The starting design was a 113-residue nanobody (VHH) directed at a UBN2 domain-containing protein from fabids.

Target sequence: MTIANNIKFTLLSTENQNAKDVLKLVEEKFHSANRALAGTLMAKLTTMKFDGSKSMQQYVLDMTNTTARLKSLGIIVDVSFLVQFIMNSLPTEYGAFHINYNVLKNKWNIDELSNKLIQEEEELKK

Starting design: DVQLVESGGGLVQPGGSLRLSCAASESISSSNAMAWYRQGPGEQRELVAVIYSGSITDYADSVKGRFTISRDNAKNMVYLLMSNLRPEDTAVYYCNRNQFAPWGQGTQVTVSS

The predicted pose of the binder on its target:
Amino acid sequence: MTIANNIKFTLLSTENQNAKDVLKLVEEKFHSANRALAGTLMAKLTTMKFDGSKSMQQYVLDMTNTTARLKSLGIIVDVSFLVQFIMNSLPTEYGAFHINYNVLKNKWNIDELSNKLIQEEEELKK
Amino acid sequence: DVQLVESGGGLVQPGGSLRLSCAASESISSSNAMAWYRQGPGEQRELVAVIYSGSITDYADSVKGRFTISRDNAKNMVYLLMSNLRPEDTAVYYCNRNQFAPWGQGTQVTVSS
Repeated sequence: MTIANNIKFTLLSTENQNAKDVLKLVEEKFHSANRALAGTLMAKLTTMKFDGSKSMQQYVLDMTNTTARLKSLGIIVDVSFLVQFIMNSLPTEYGAFHINYNVLKNKWNIDELSNKLIQEEEELKK
Repeated sequence: DVQLVESGGGLVQPGGSLRLSCAASESISSSNAMAWYRQGPGEQRELVAVIYSGSITDYADSVKGRFTISRDNAKNMVYLLMSNLRPEDTAVYYCNRNQFAPWGQGTQVTVSS
């Protein structure tokens, strides 16, 4: 709506009255904004660190909400990458957990990983 | 997997109180963490409170001091006592063990004057 109104004003003031050219410019601006947002969300997903300021459940929820936003922009983050991002984001207190995960023959799926992380968080609070 | 049914929501004025209930279809072990989540209009789902095995609990900053999570393993129930409710607490509330387990229908809480 607002973008469409701005384009109509531009058409009134320009020597170029080709509606196809104007529509292409609008699409490029919209796609550029989506690419910038997607880049920001990917950077967030890959650089997030768990520092204990939030519970593990909320932290994992924030990461999956970020992947949901990426999906709405047409970018699908495979669950195996999400698992890697979570594991790489853990602080040094989770070192034994990280070692245990790395030696597993059959890696946990995301549900199992989440449960194990919640259990480890509880143990570390004791 | 355990089925969870949320109830106890409703319309309440600011400053009011509600008690939400979560009934599990089978035994919830004391070793399982249970949690309440909420999702406001047009918002992403967020964690509200978690109760770990036994009595250890944790809360979102926005609800600390106002909400209390508890559990009754003998009855397979998890509760959320909400006090001093604010309009921003308006949401559908869900009970779950983590965000990857199947979600129930939730229970609507609406706080408005």

Residues are numbered sequentially along each chain, not by an antibody scheme. All structures and changes in binding described here were computed, not measured.

The nanobody sat against a mostly helical surface. Its framework residues Y37, Q44, R45 and L47 met the target's stretch from Q57 to R69. In CDR3, Q99 and F100 lay against target V60 and T64, while R97 and N98 engaged D111 and N115. In CDR2, Y52, S53 and D58 reached target I118, E121, E122 and K125.

## Step 1: Y52H

The Y52H variant was predicted to bind worse than the starting design. The CDR2 tyrosine had rested against target I118, E121 and E122 and hydrogen-bonded to E121. Histidine is shorter and may not span that distance, although the variant could not be placed reliably enough to tell.

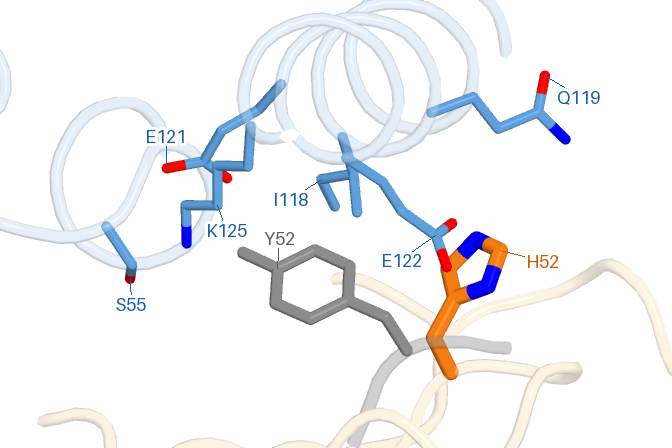
Y52H near target I118, E121, E122 and K125, with the old side chain in gray, the new one in orange and target residues in blue. In every panel, a dashed line is a polar contact in that particular model; a bond that most other predictions lack is treated as absent in the text.

## Step 2: S55G

On evaluation, S55G gave far stronger predicted binding and became the working design. The binder's S55, in CDR2, had no consistent contact, and glycine only grazed target E122. Binder D58 also lost its salt bridge to K125. These contacts do not explain the gain, but glycine allows backbone angles that may have suited the loop.

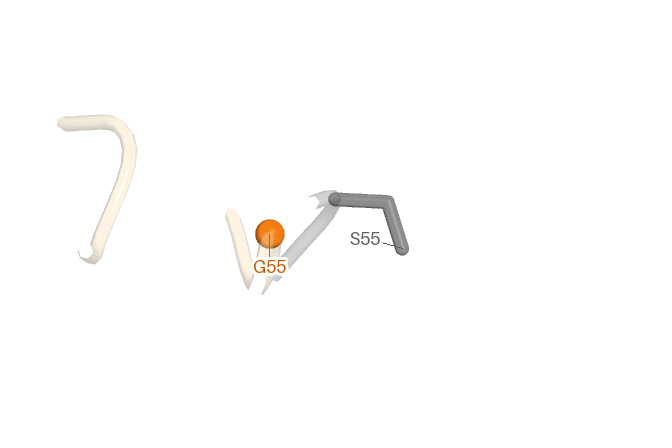
The binder's S55G edit, with no target residue close enough to be drawn.

## Step 3: Q99S

Against the working design, Q99S ranked far lower for predicted binding. In CDR3, Q99 had lain along target V60, L61 and T64, hydrogen-bonding to T64 and the V60 backbone. Serine is polar but has less reach, and in this background the model found no dependable arrangement for the complex.

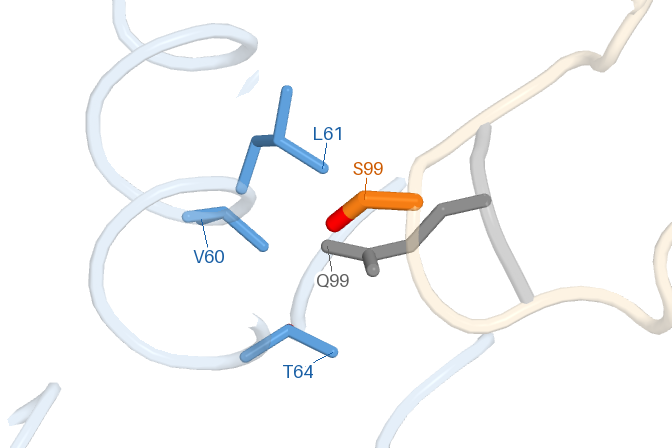
Q99S beside target V60, L61 and T64.

## Step 4: F100G

The F100G variant was expected to bind far worse. This CDR3 phenylalanine had nestled among target V60, T64, I110, D111 and S114. Removing the ring probably left that partly hydrophobic patch unfilled, and the binder's position became uncertain.

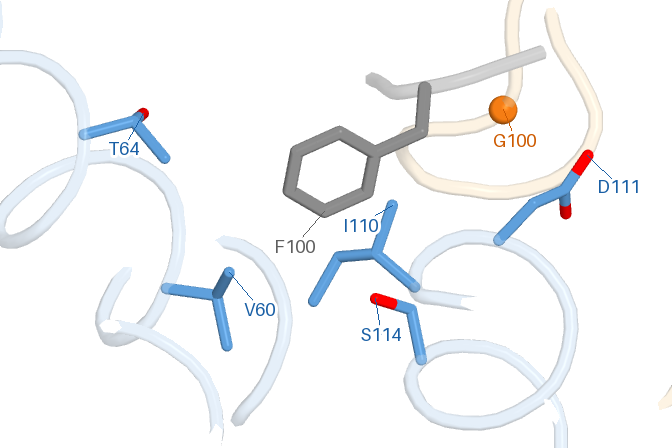
F100G laid onto the earlier design's pose, with target V60, T64, I110, D111 and S114.

## Step 5: D58V

D58V evaluated as a far weaker binder in the prediction. The CDR2 aspartate by now only brushed target S55, and the valine variant had no reliable placement. So faint a contact does not account for the loss, though a charged, polar side chain may matter here in other ways.

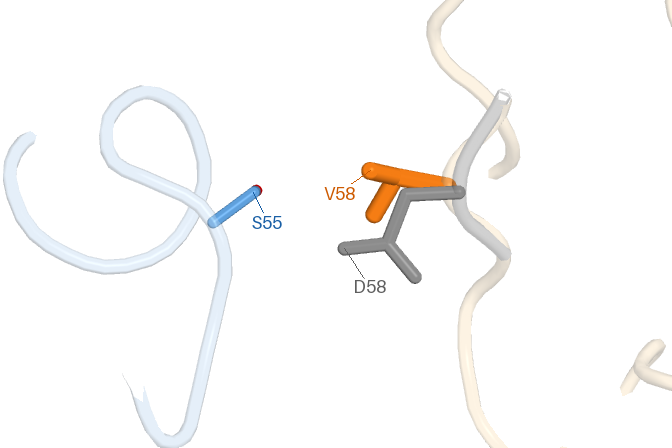
D58V laid onto the earlier design's pose, near target S55.

## Step 6: Y52F

Compared with the working design, Y52F ranked far lower for predicted binding. Phenylalanine retains the ring that lay against target I118, E121 and E122 but lacks the hydroxyl for bonding to E121. That suggests the hydroxyl mattered, although the variant's own contacts could not be established.

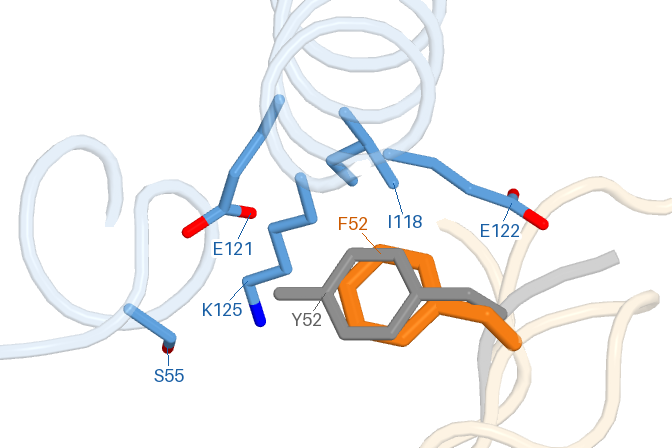
Y52F with target S55, I118, E121, E122 and K125.

## Step 7: S31N

The S31N variant was predicted to bind better and was carried forward. Both serine and asparagine at this CDR1 position only skimmed target Q119. Elsewhere, binder Q44 regained a hydrogen bond to the backbone of target N65, and the backbone of binder R97 formed one to Q57. The benefit may have come from a small shift in how the whole nanobody sat.

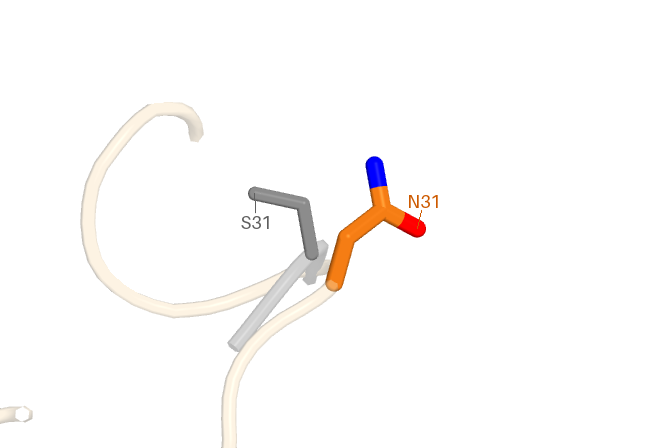
The binder's S31N edit, with no target residue near enough to be shown.

## Step 8: Y52Q

Y52Q came out weaker than the working design in modelled binding. Glutamine kept contact with target E122 but gave up I118 and E121. Binder V50 moved against target Q57, while Y37 and R97 lost their hydrogen bonds to it. Taken with histidine and phenylalanine, this suggested that the position needs both a ring and a far-reaching polar tip.

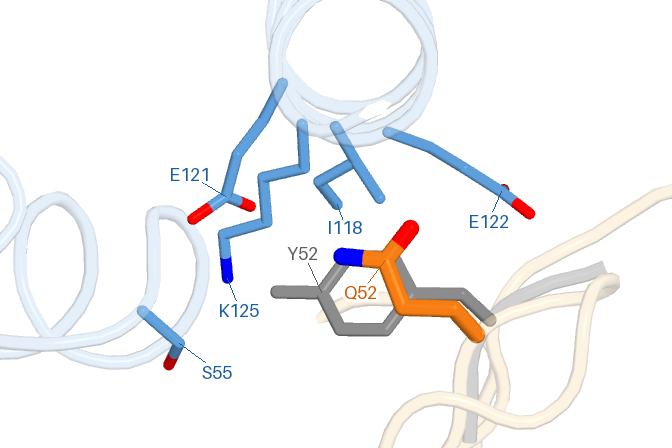
Y52Q among target S55, I118, E121, E122 and K125.

## Step 9: R97N

Set against the working design, R97N ranked far lower for predicted binding. The CDR3 arginine had formed a salt bridge with target D111 and a backbone hydrogen bond to Q57. Short, neutral asparagine cannot supply that charge pairing, which may be why the model could not settle on a position for the binder.

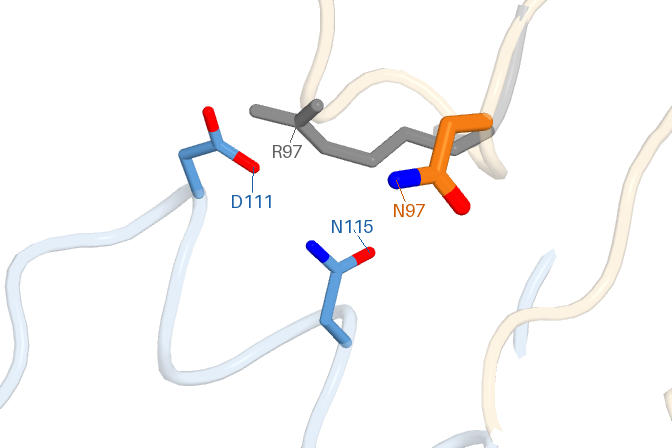
R97N laid onto the earlier design's pose, with target D111 and N115.

## Step 10: N32S

The N32S variant was predicted to bind about the same, and the working design kept N32. This CDR1 asparagine had only glancing contact with target N115 and Q119, and serine had none that persisted. Those contacts apparently contributed little.

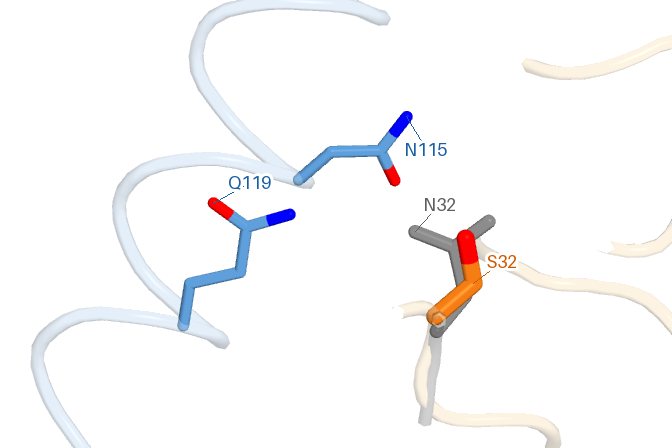
N32S near target N115 and Q119.

## Step 11: N32R

When evaluated, N32R showed weaker predicted binding. Arginine lightly touched target N115 and lost the marginal contact with Q119. Since serine had shed both without penalty, the added bulk or positive charge seems the likelier cause.

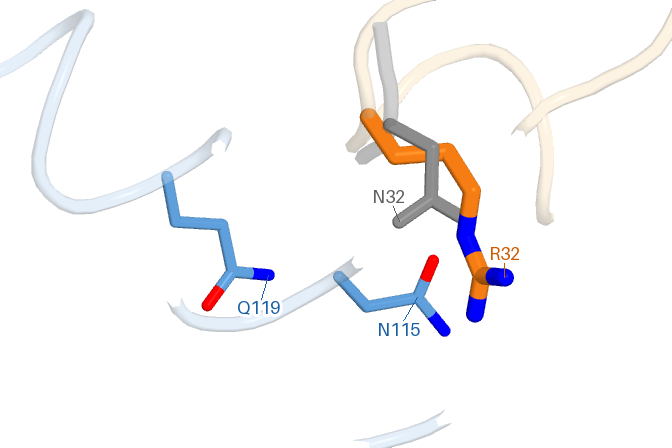
N32R near target N115 and Q119.

## Step 12: R97H

Benchmarked against the working design, R97H ranked far lower for predicted binding. Histidine only grazed target Q57, N115 and I118, and the D111 salt bridge was gone. Binder N98 also lost its hydrogen bond to the D111 backbone. New contacts from binder L47 to Q58 and from Y52 to K125 did not compensate. As with asparagine, the result pointed to a need for a long, positively charged side chain.

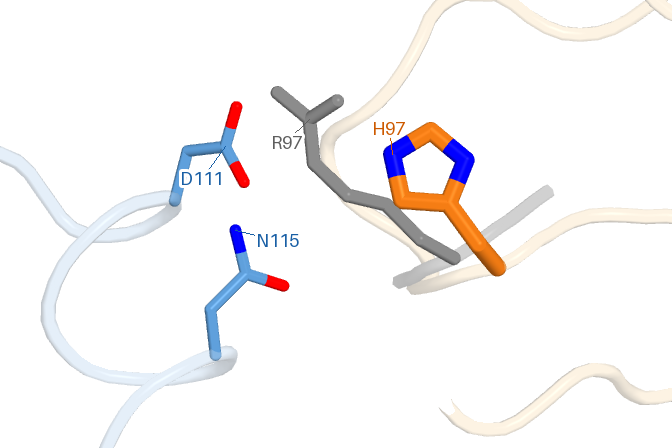
R97H beside target D111 and N115.

## Step 13: D58Y

The D58Y variant was expected to bind far worse. Tyrosine pressed against target S55, which aspartate had only brushed, and binder V50 gained contact with Q57. The added contact leaves the loss unexplained. Both valine and tyrosine removed a negative charge, so that charge may have been useful even without a salt bridge.

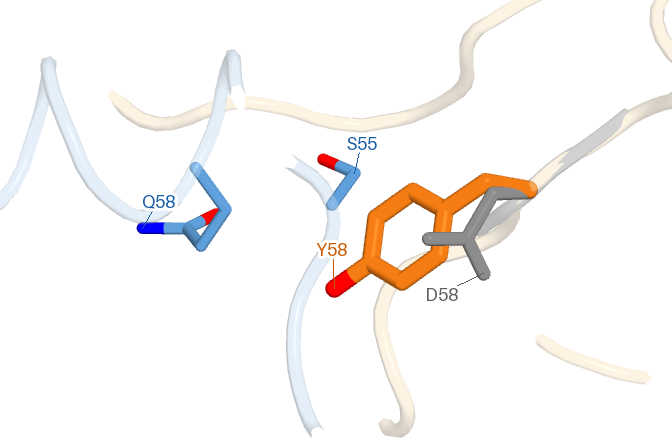
D58Y near target S55 and Q58.

## Step 14: F100A

Evaluation of F100A gave far weaker predicted binding. A methyl group could hardly replace the ring's contacts with target V60, T64, I110, D111 and S114. As with glycine, the binder could not be positioned with confidence.

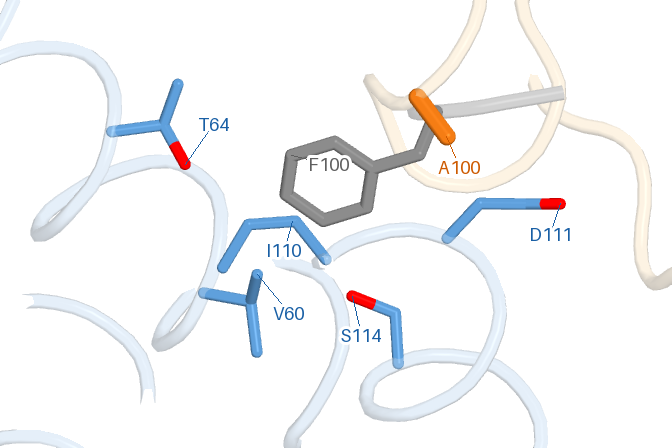
F100A with target V60, T64, I110, D111 and S114.

## Step 15: A101L

Relative to the working design, A101L ranked far lower for predicted binding. This CDR3 alanine sat at the fringe of target D111, and the leucine variant yielded no trustworthy complex. A larger hydrophobic group may have crowded the acidic residue that binder R97 and N98 engaged.

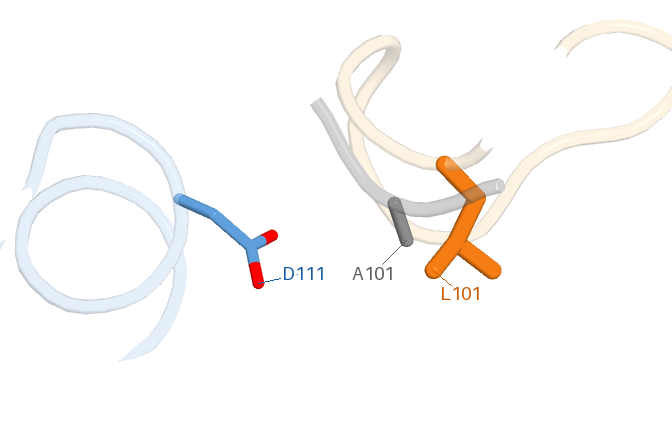
A101L next to target D111.

## Step 16: F100I

The F100I variant was predicted to bind far worse, with no well-defined placement. Isoleucine is hydrophobic, but its branched shape differs from the flat ring that had lain between target V60, T64 and I110. Alongside glycine and alanine, it suggested that this patch needs size and shape as well as hydrophobicity.

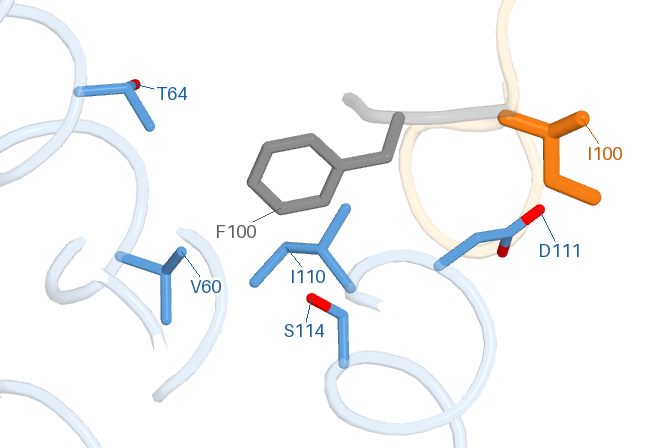
F100I laid onto the earlier design's pose, with target V60, T64, I110, D111 and S114.

## Step 17: Q99S

Evaluated in the background containing S31N, Q99S showed stronger predicted binding and was kept. Serine preserved glutamine's contacts with target L61 and T64, including the T64 hydrogen bond, and restored the bond to the V60 backbone. Binder F100 gained target M63 while leaving D111 and S114, V50 met Q57, and R97 rested against N115. Binder Q44 lost its hydrogen bond to the N65 backbone.

The smaller residue may have let CDR3 settle differently. Yet the same edit had fared far worse in step 3, when only S31N was missing. The contacts do not explain that reversal, so the gain may depend on background or reflect uncertainty in the prediction.

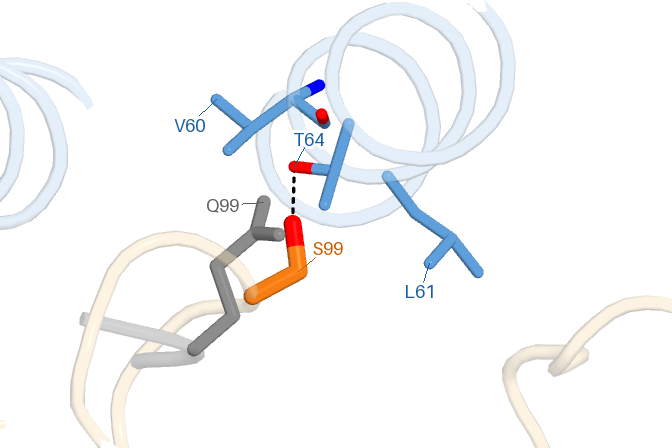
Q99S against target V60, L61 and T64.

## The resulting design

The best design overall combined S31N, S55G and Q99S. It was predicted to bind far better than the start, with a confidently modelled interface.

Final design: DVQLVESGGGLVQPGGSLRLSCAASESISSNNAMAWYRQGPGEQRELVAVIYSGGITDYADSVKGRFTISRDNAKNMVYLLMSNLRPEDTAVYYCNRNSFAPWGQGTQVTVSS

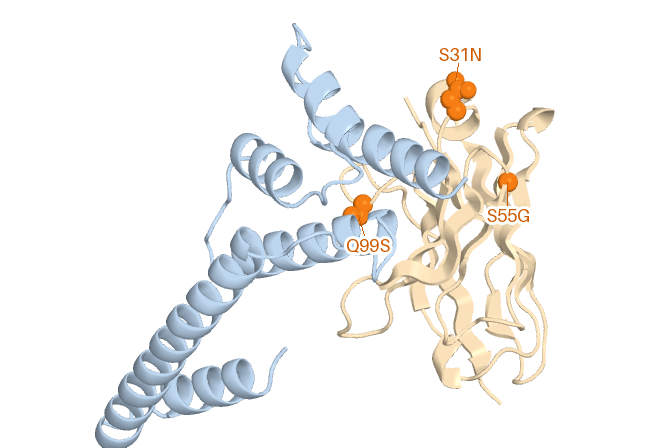
The whole final complex, with the target in pale blue, the binder in pale orange and the side chains that differ from the start as orange spheres.

## What the target wants

The predictions favored a CDR3 with phenylalanine at position 100, against target V60, M63, T64, L82 and I110, and arginine at 97, paired with D111. A small hydroxyl side chain at 99 suited T64 and the V60 backbone, though only with N31 present. In CDR2, they favored tyrosine at 52, lying against target I118 and hydrogen-bonding to E121 and K125, along with glycine at 55 and aspartate at 58.

Binder N98 bonded to target D111 and N115, S53 and G54 bonded to E122, and the framework covered Q57, Q58, L61 and N65, but none of these binder positions was varied.

The predictions argued against smaller or branched replacements for F100, losing the charge of R97, or giving up the ring or hydroxyl of Y52. They also disfavored valine or tyrosine at binder position 58 and bulky residues at 32 or 101, even though the original side chains there made little contact with the target.